The target is the chaperone NapD.

Target sequence: MNMYSLVVRALPDKMALVRQQLLTVPGLELHQEHEGRLIVTVEDVPGYRTSEALTAIQSFDGIISTTLAYEYCDDEQ

Starting nanobody (VHH), numbered sequentially along the chain: QVQLVESGGGSVQAGGSLRLSCAASGSTLSDYAMGWYRQAPGKQRELVAAIADNGVTNYADFVKGRFTISRDNAKNTVYLQMNSLKPEDTAVYYCKAQKWPSINSVKEAPYWGQGTQVTVSS

Computed backbone of the complex, before any changes:
């Protein structure tokens, strides 16, 4: 299982649109919003991998930057 | 309060097409991320496709370009065009509406329709 914690910075006038676009991403949770920064996690789900989620987020309208804050990979053998 | 009603399900032979509709009432959909989900017996409900108000979409891997989600905010309706249907697409298909207000807002649970059955025979 892969999980990533991301800091997404968004244009102030597009925050609602950015949140709406993030909700299209399976395996994504919004945890916190502070001063134009959104703290989200993405994890693998059946039929949609975190690599696809990261690619999709980079294409969203209104995002200034996406920064990887933490990466977790569960070692299953 | 949003109410979602799916229609357009039915039985079709493999290789066929269906168009699902999800009509909303009680609120406009322009603030909502919309999605189609499906659940086959004994399986977890899984994403099929999702769409934001600006037209950004996400599709599950199994879709492979066969399905297209769209929205018509003037009609308050979301569609799923399903082409090249396979027996493994057999499931109940559910429409979902969700929005995320600012973090200081009361979090709203997503709204779901009651589902429409799609059956694909070989």
């Amino acid at each position: 299982m892969n999980m990533y914690s991301l800091v997404v910075r968004a244009l102030p006038d597009k925050m609602a649109l950015v949140r709406q676009q993030l909700l299209t991403v399976p395996g994504l949770e919004l945890h916190q919003e502070h001063e134009g920064r959104l703290i989200v996690t993405v994890e693998d789900v059946p039929g949609y991998r975190t690599s696809e989620a990261l690619t999709a987020i980079q294409s969203f309208d209104g995002i200034i930057s996406t920064t990887l804050a933490y990466e977790y990979c569960d070692d299953e053998q | 309060q949003v109410q979602l009603v799916e229609s357009g399900g039915g039985s079709v032979q493999a290789g066929g097409s269906l168009r699902l509709s999800c009509a909303a009432s009680g609120s406009t959909l322009s603030d909502y991320a919309m999605g189609w989900y499906r659940q086959a017996p004994g399986k977890q409900r899984e994403l099929v496709a999702a769409i934001a108000d600006n037209g950004v979409t996400n599709y599950a891997d199994f879709v492979k370009g066969r399905f297209t989600i769209s929205r018509d905010n003037a009609k308050n309706t979301v569609y799923l065009q399903m082409n090249s249907l396979k027996p493994e697409d057999t499931a109940v298909y559910y429409c979902k509406a969700q929005k995320w207000p600012s973090i200081n807002s009361v979090k709203e649970a997503p709204y779901w329709g009651q589902g429409t059955q799609v059956t694909v025979s070989s």

All structures and binding outcomes described here are computed predictions, and none is an experimental measurement.

## Variant 1: Gln98→Leu

Gln98, in the binder's CDR3 loop, rests against the target's Leu23. What happens when leucine takes its place?

Result: The substitution is expected to hurt badly, so the starting design remains the template, the best design so far. The variant cannot be placed reliably on NapD. Pairing two leucines looks reasonable, but the polar amide may matter to the loop's shape.

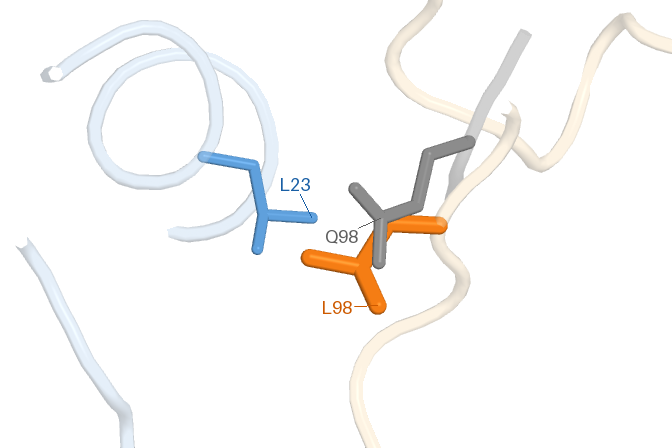
Gln98→Leu beside the target's Leu23, with the old side chain in gray, the new one in orange and the target in blue. Dashes in these pictures mark polar contacts in a single prediction; the text counts only contacts that most of the models share.

## Variant 2: Ala33→Val

Ala33 in CDR1 touches the target's Gln20 and Leu23. How does the larger valine compare?

Result: It is inferior by the score and is dropped. No dependable complex emerges, but a branched side chain may be too bulky this close to the target helix.

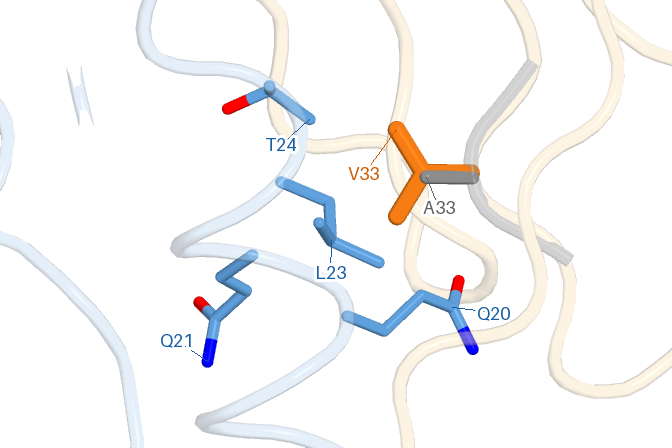
Ala33→Val, overlaid on the template's pose, with target residues Gln20, Gln21, Leu23 and Thr24.

## Variant 3: Lys99→Arg

Lys99 in CDR3 only grazes the target's Leu23. Does exchanging one positive side chain for another matter?

Result: Arginine is predicted to improve binding and joins the template. It brushes Leu23 as lightly as lysine does, so this contact does not explain the gain.

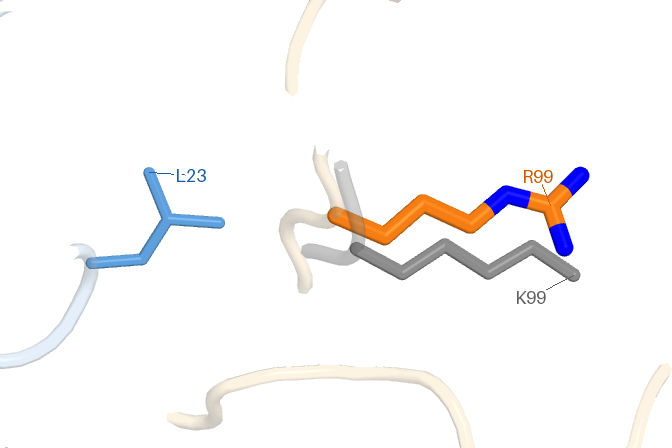
Lys99→Arg near the target's Leu23.

## Variant 4: Trp100→Phe

Trp100 in CDR3 lies against the target's Arg19 and Leu30. What does a smaller aromatic ring do here?

Result: Phenylalanine is predicted to impair binding severely, and tryptophan stays. The new contacts are uncertain, though a single ring probably covers less of this patch than the broad indole.

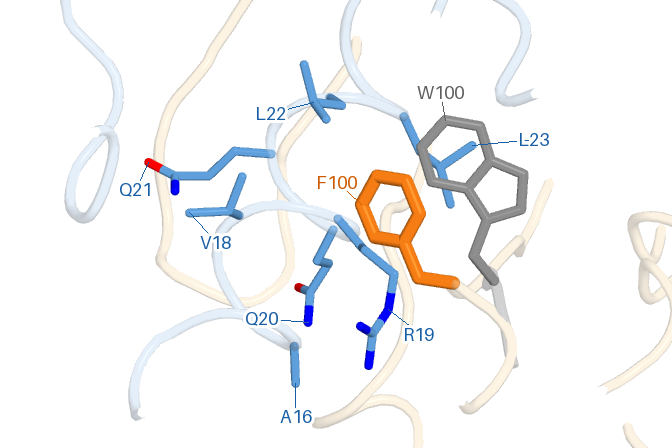
Trp100→Phe on the template's pose, with target residues including Arg19, Leu22 and Leu23.

## Variant 5: Tyr32→Arg

Tyr32 in CDR1 has only a glancing contact with the target's Gln20. How does a long, charged arginine fare?

Result: By the score it is far inferior, and the template is unchanged. The binder finds no convincing position on NapD. Since tyrosine contributes little direct contact, its ring may instead support the binder's loops.

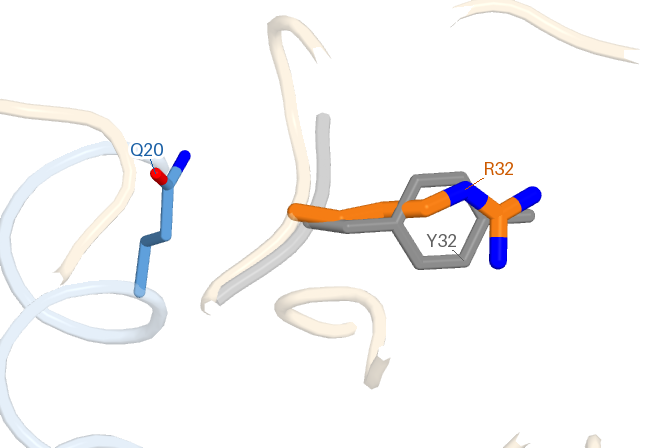
Tyr32→Arg, superimposed on the template near the target's Gln20.

## Variant 6: Ile51→Phe

Ile51 in CDR2 scarcely reaches the target's Thr24. What follows from making it aromatic?

Result: This is expected to hurt greatly and is not kept. The binding geometry is unresolved. This position usually faces into a nanobody's core, where a larger ring could distort CDR2.

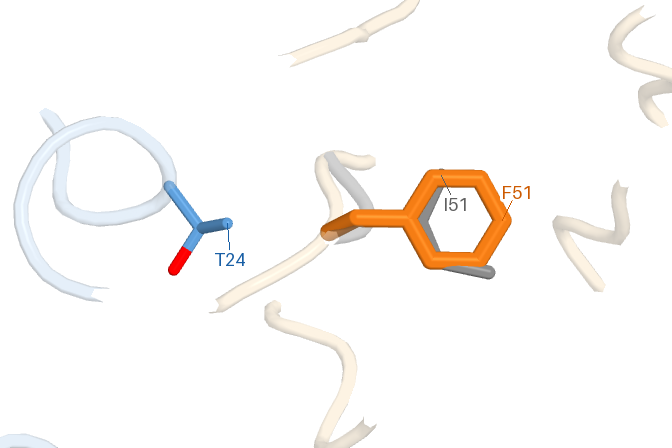
Ile51→Phe on the template's pose, beside the target's Thr24.

## Variant 7: Trp100→Pro

The binder's Trp100 meets Arg19 and Leu30 of NapD. What if proline, which restricts the backbone, replaces it?

Result: The variant is far inferior by the score and is discarded, with no trustworthy complex to inspect. As with phenylalanine, losing the indole is a likely cause, and proline may also bend CDR3.

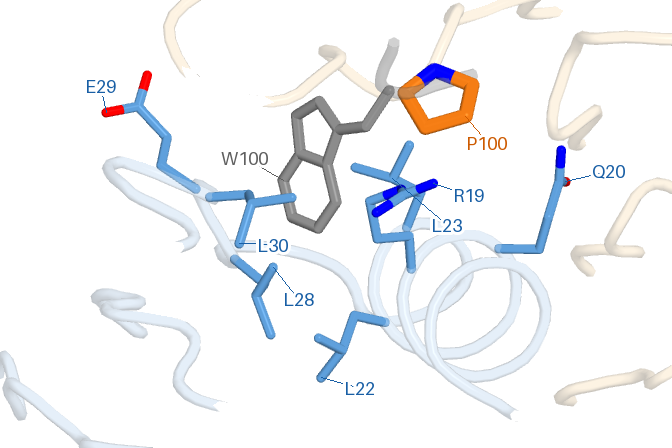
Trp100→Pro among target residues including Arg19, Leu23 and Leu30.

## Variant 8: Asp31→Leu

Asp31 in CDR1 makes marginal contact with the target's Gln20. What is the effect of trading its charge for a hydrophobic side chain?

Result: Leucine is predicted to impair binding sharply, so aspartate remains. Where the variant would sit is unclear. A polar residue may suit what is probably a water-exposed edge of the interface.

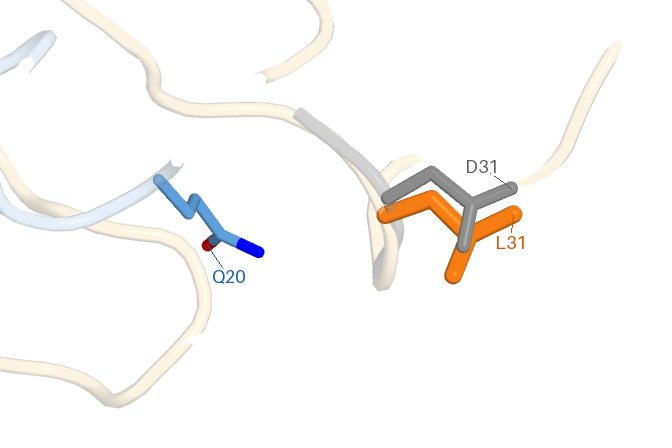
Asp31→Leu, overlaid on the template next to the target's Gln20.

## Variant 9: Asn54→Leu

Asn54 in CDR2 touches the target's Leu17 and Gln21 and hydrogen-bonds to the latter. How does leucine, similar in size but nonpolar, compare?

Result: It is expected to hurt considerably and is set aside. No reliable contacts can be assigned. This part of CDR2 may depend on asparagine's polar amide, or on its ease in adopting tight turns.

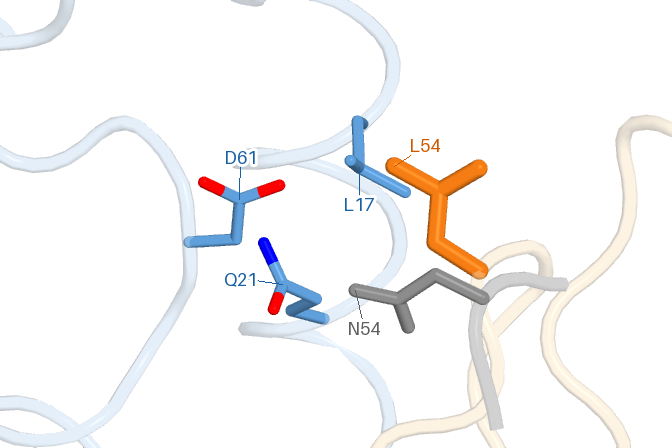
Asn54→Leu on the template's pose, with the target's Leu17, Gln21 and Asp61.

## Variant 10: Ala50→Tyr

Ala50 in CDR2 sits against the target's Thr24. What happens when its methyl group gives way to a phenol-bearing side chain?

Result: Tyrosine is far inferior by the score, and the template keeps alanine. The prediction settles on no clear binding mode. There is probably too little room for a ring opposite Thr24.

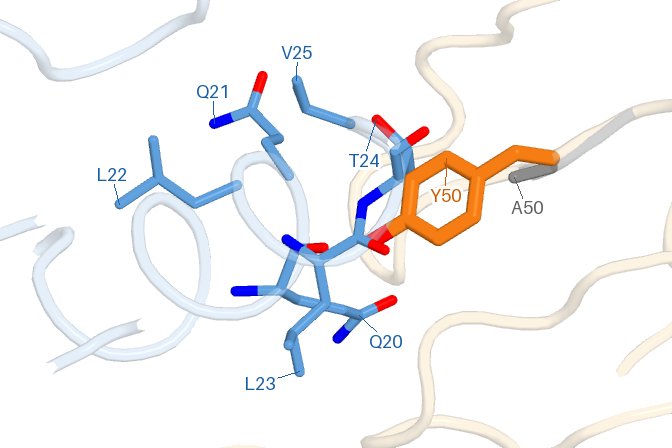
Ala50→Tyr, superimposed on the template beside target residues Gln20 through Val25.

## Variant 11: Pro101→Leu

Pro101 in CDR3 just skims the target's Arg19. What does replacing its rigid ring with leucine do?

Result: The substitution is expected to help, and the template now carries both Arg99 and Leu101. Leucine itself has no persistent contact with NapD, but the interface shifts elsewhere. The binder's Asp53 settles against the target's Gln20, while its framework Asp61 gains packing and a backbone hydrogen bond with the target's Glu52.

In exchange, the binder's Ser30 loses its backbone hydrogen bond to Gln20, Ala52 leaves that same target residue, and Asn54 loses its hydrogen bond to the target's Gln21. The benefit is presumably indirect: removing proline may let CDR3 relax and the binder seat itself differently.

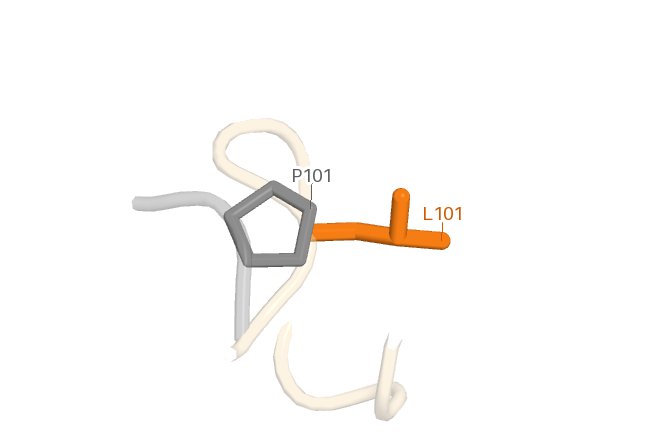
Pro101→Leu, with the earlier binder overlaid on the new pose and no target residue near enough to draw.

## Variant 12: Trp100→Phe

In the updated template, Trp100 contacts the target's Arg19, Leu23 and Leu30 and hydrogen-bonds to the Arg19 backbone. How does phenylalanine fare in this setting?

Result: Again it is predicted to impair binding severely and is dropped. Phenylalanine reaches the same target residues but lacks the indole NH needed for the hydrogen bond, a plausible reason for the loss.

Elsewhere, the contacts that the binder's Ser30, Ala52 and Asn54 give up in variant 11 return. Meanwhile its Gln44, Leu47 and Asp53 part from the target's Pro46, Tyr48 and Gln20, respectively, which suggests that tryptophan also helps orient the whole binder.

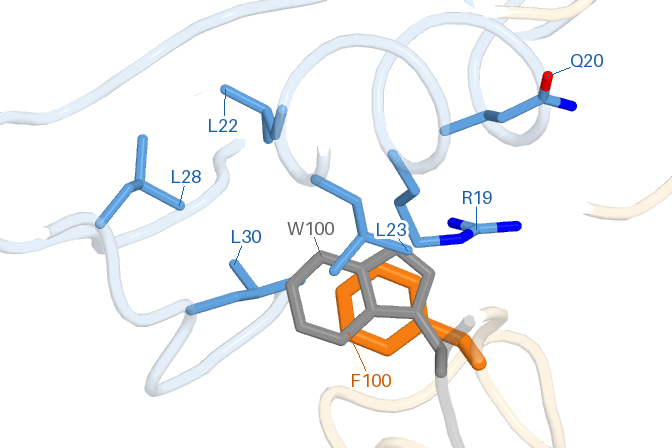
Trp100→Phe with target residues including Arg19, Leu23 and Leu30.

## Variant 13: Asn54→Ala

The binder's Asn54 now rests on the target's Leu17, without its hydrogen bond to Gln21. What comes of trimming it to alanine?

Result: By the score, alanine is far inferior, so asparagine stays. Ala54 leaves Leu17 for the target's Gln20, touching it and bonding to it through the backbone. The binder's Ala52 also meets Gln20, while Gln98 loses the target's Leu23. Asparagine may therefore hold CDR2 in shape even without bonding to NapD.

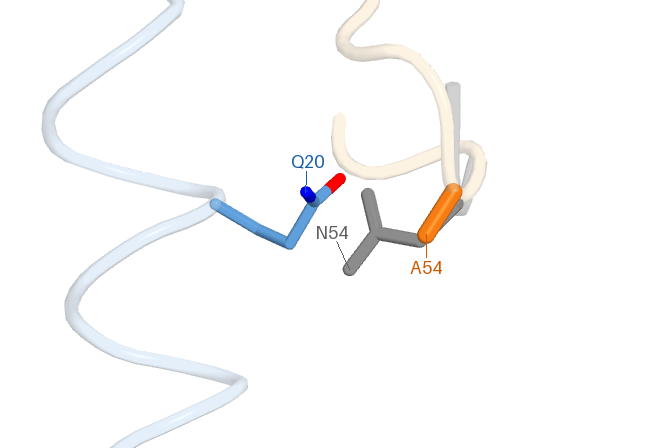
Asn54→Ala near the target's Gln20, with the template overlaid on the variant's pose.

## Variant 14: Ala33→Val

In the current template, Ala33 of CDR1 contacts only the target's Leu23. What does valine do here?

Result: It is expected to hurt greatly and is not adopted. Val33 touches the target's Gln20 and Thr24 as well as Leu23, and the binder's Asn58 gains packing against Thr24. However, the binder's Ala52 slides from Gln21 to Gln20 of NapD, Asp53 stops packing against Gln20, and framework Asp61 loses its backbone bond to the target's Glu52. The extra bulk seems to add local contact at the expense of the overall fit.

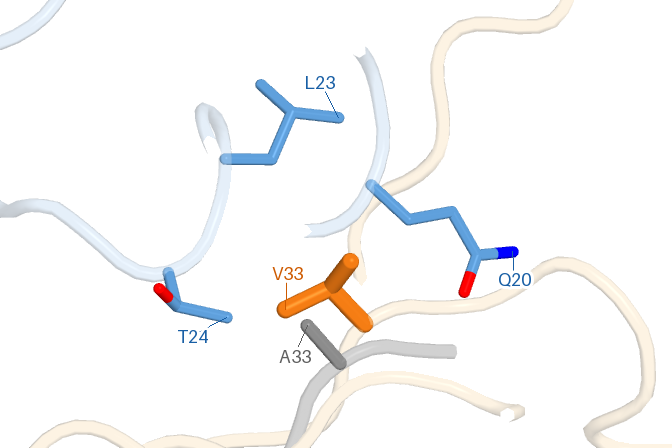
Ala33→Val with the target's Gln20, Leu23 and Thr24.

## Variant 15: Ile103→Asp

Ile103 in CDR3 has no lasting contact with NapD in this template. Does a negative charge here make a difference?

Result: Predicted binding is essentially unchanged, and the template retains isoleucine. Aspartate also stays clear of the target, which may explain the tolerance. The binder's Asn104 gains a backbone hydrogen bond to the target's Arg19, while Gln98 loses contact with the target's Leu23.

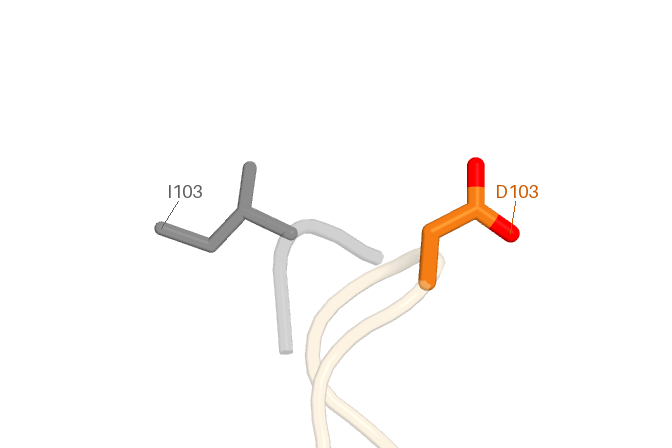
Ile103→Asp, with the template overlaid on the variant's pose and no target residue within drawing range.

## Variant 16: Asn54→Asp

Asn54 of CDR2 lies against the target's Leu17. How does aspartate, nearly identical in shape but charged, compare?

Result: It is predicted to impair binding drastically and is rejected. No credible arrangement is found, though a charge beside leucine may be costly. With leucine and alanine also disfavored, the position appears to need asparagine's particular mix of size, polarity and neutrality.

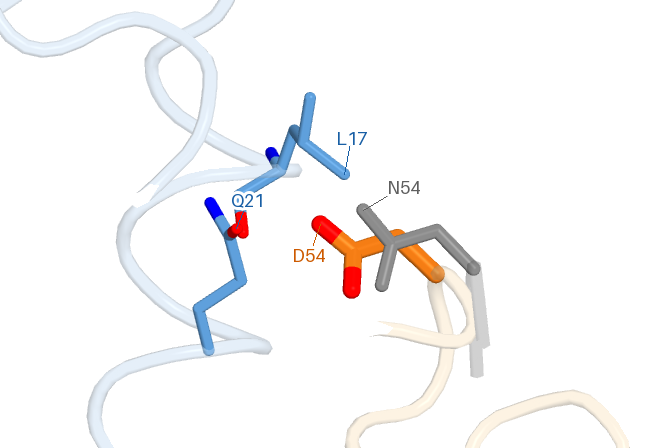
Asn54→Asp on the template's pose, beside the target's Leu17 and Gln21.

## Variant 17: Ala52→Pro

Ala52 in CDR2 touches the target's Gln21. What is the effect of proline at this position?

Result: The variant is far inferior by the score, leaving the template as it is. Its contacts cannot be read with confidence. Proline removes a backbone NH and limits backbone angles, either of which could deform CDR2.

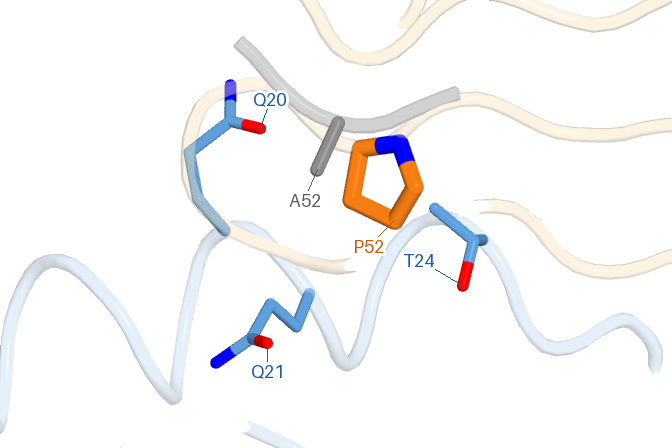
Ala52→Pro, superimposed on the template with the target's Gln20, Gln21 and Thr24.

## Variant 18: Val56→Phe

Val56 in CDR2 leans on the target's Gln21. What happens when it becomes a larger, aromatic residue?

Result: Phenylalanine is predicted to improve binding and enters the template. It keeps the Gln21 contact and extends to the target's Ser59 and Phe60, while the binder's Trp100 picks up the target's Leu22. The ring probably helps by covering a partly aromatic surface that valine is too short to engage steadily.

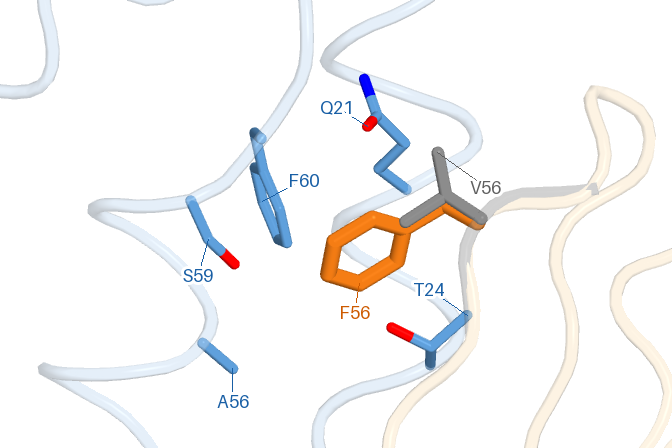
Val56→Phe with target residues including Gln21, Ser59 and Phe60.

## The resulting design

The best design combines Val56→Phe, Lys99→Arg and Pro101→Leu. It is far superior to the starting nanobody by the score, and its interface is predicted with confidence.

Final sequence: QVQLVESGGGSVQAGGSLRLSCAASGSTLSDYAMGWYRQAPGKQRELVAAIADNGFTNYADFVKGRFTISRDNAKNTVYLQMNSLKPEDTAVYYCKAQRWLSINSVKEAPYWGQGTQVTVSS

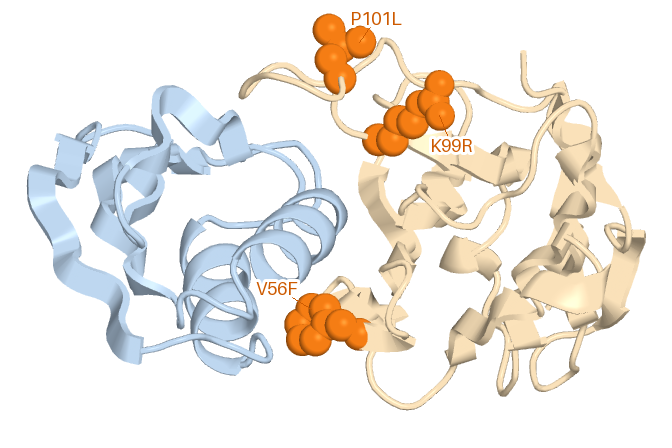
The whole final complex, with NapD in pale blue, the binder in pale orange and the side chains that differ from the start as orange spheres.

## What NapD wants from a binder

The predictions favor a close fit along the target helix from Leu17 to Thr24. In the binder's CDR3, they favor Trp100, which covers the target's Arg19, Leu22, Leu23 and Leu30 and bonds to the Arg19 backbone, along with a polar Gln98 beside Leu23. Arg99 and Leu101 seem to help indirectly, and position 103 tolerates either isoleucine or aspartate.

In the binder's other loops, they favor small alanines at 33, 50 and 52 against the helix, a neutral Asn54 by the target's Leu17, and an aromatic residue at 56 reaching the target's Phe60. Hydrogen bonds from the binder's Asp53 to Gln20, and from its Asn58 to Thr24 and Tyr48, also support the modelled interface, although no variant tests them.

The predictions argue against adding bulk at binder positions 33, 50 or 51, placing proline at 52, and replacing Asn54 or Trp100. They also counsel care at Asp31 and Tyr32, since a residue with little target contact is not necessarily free to change.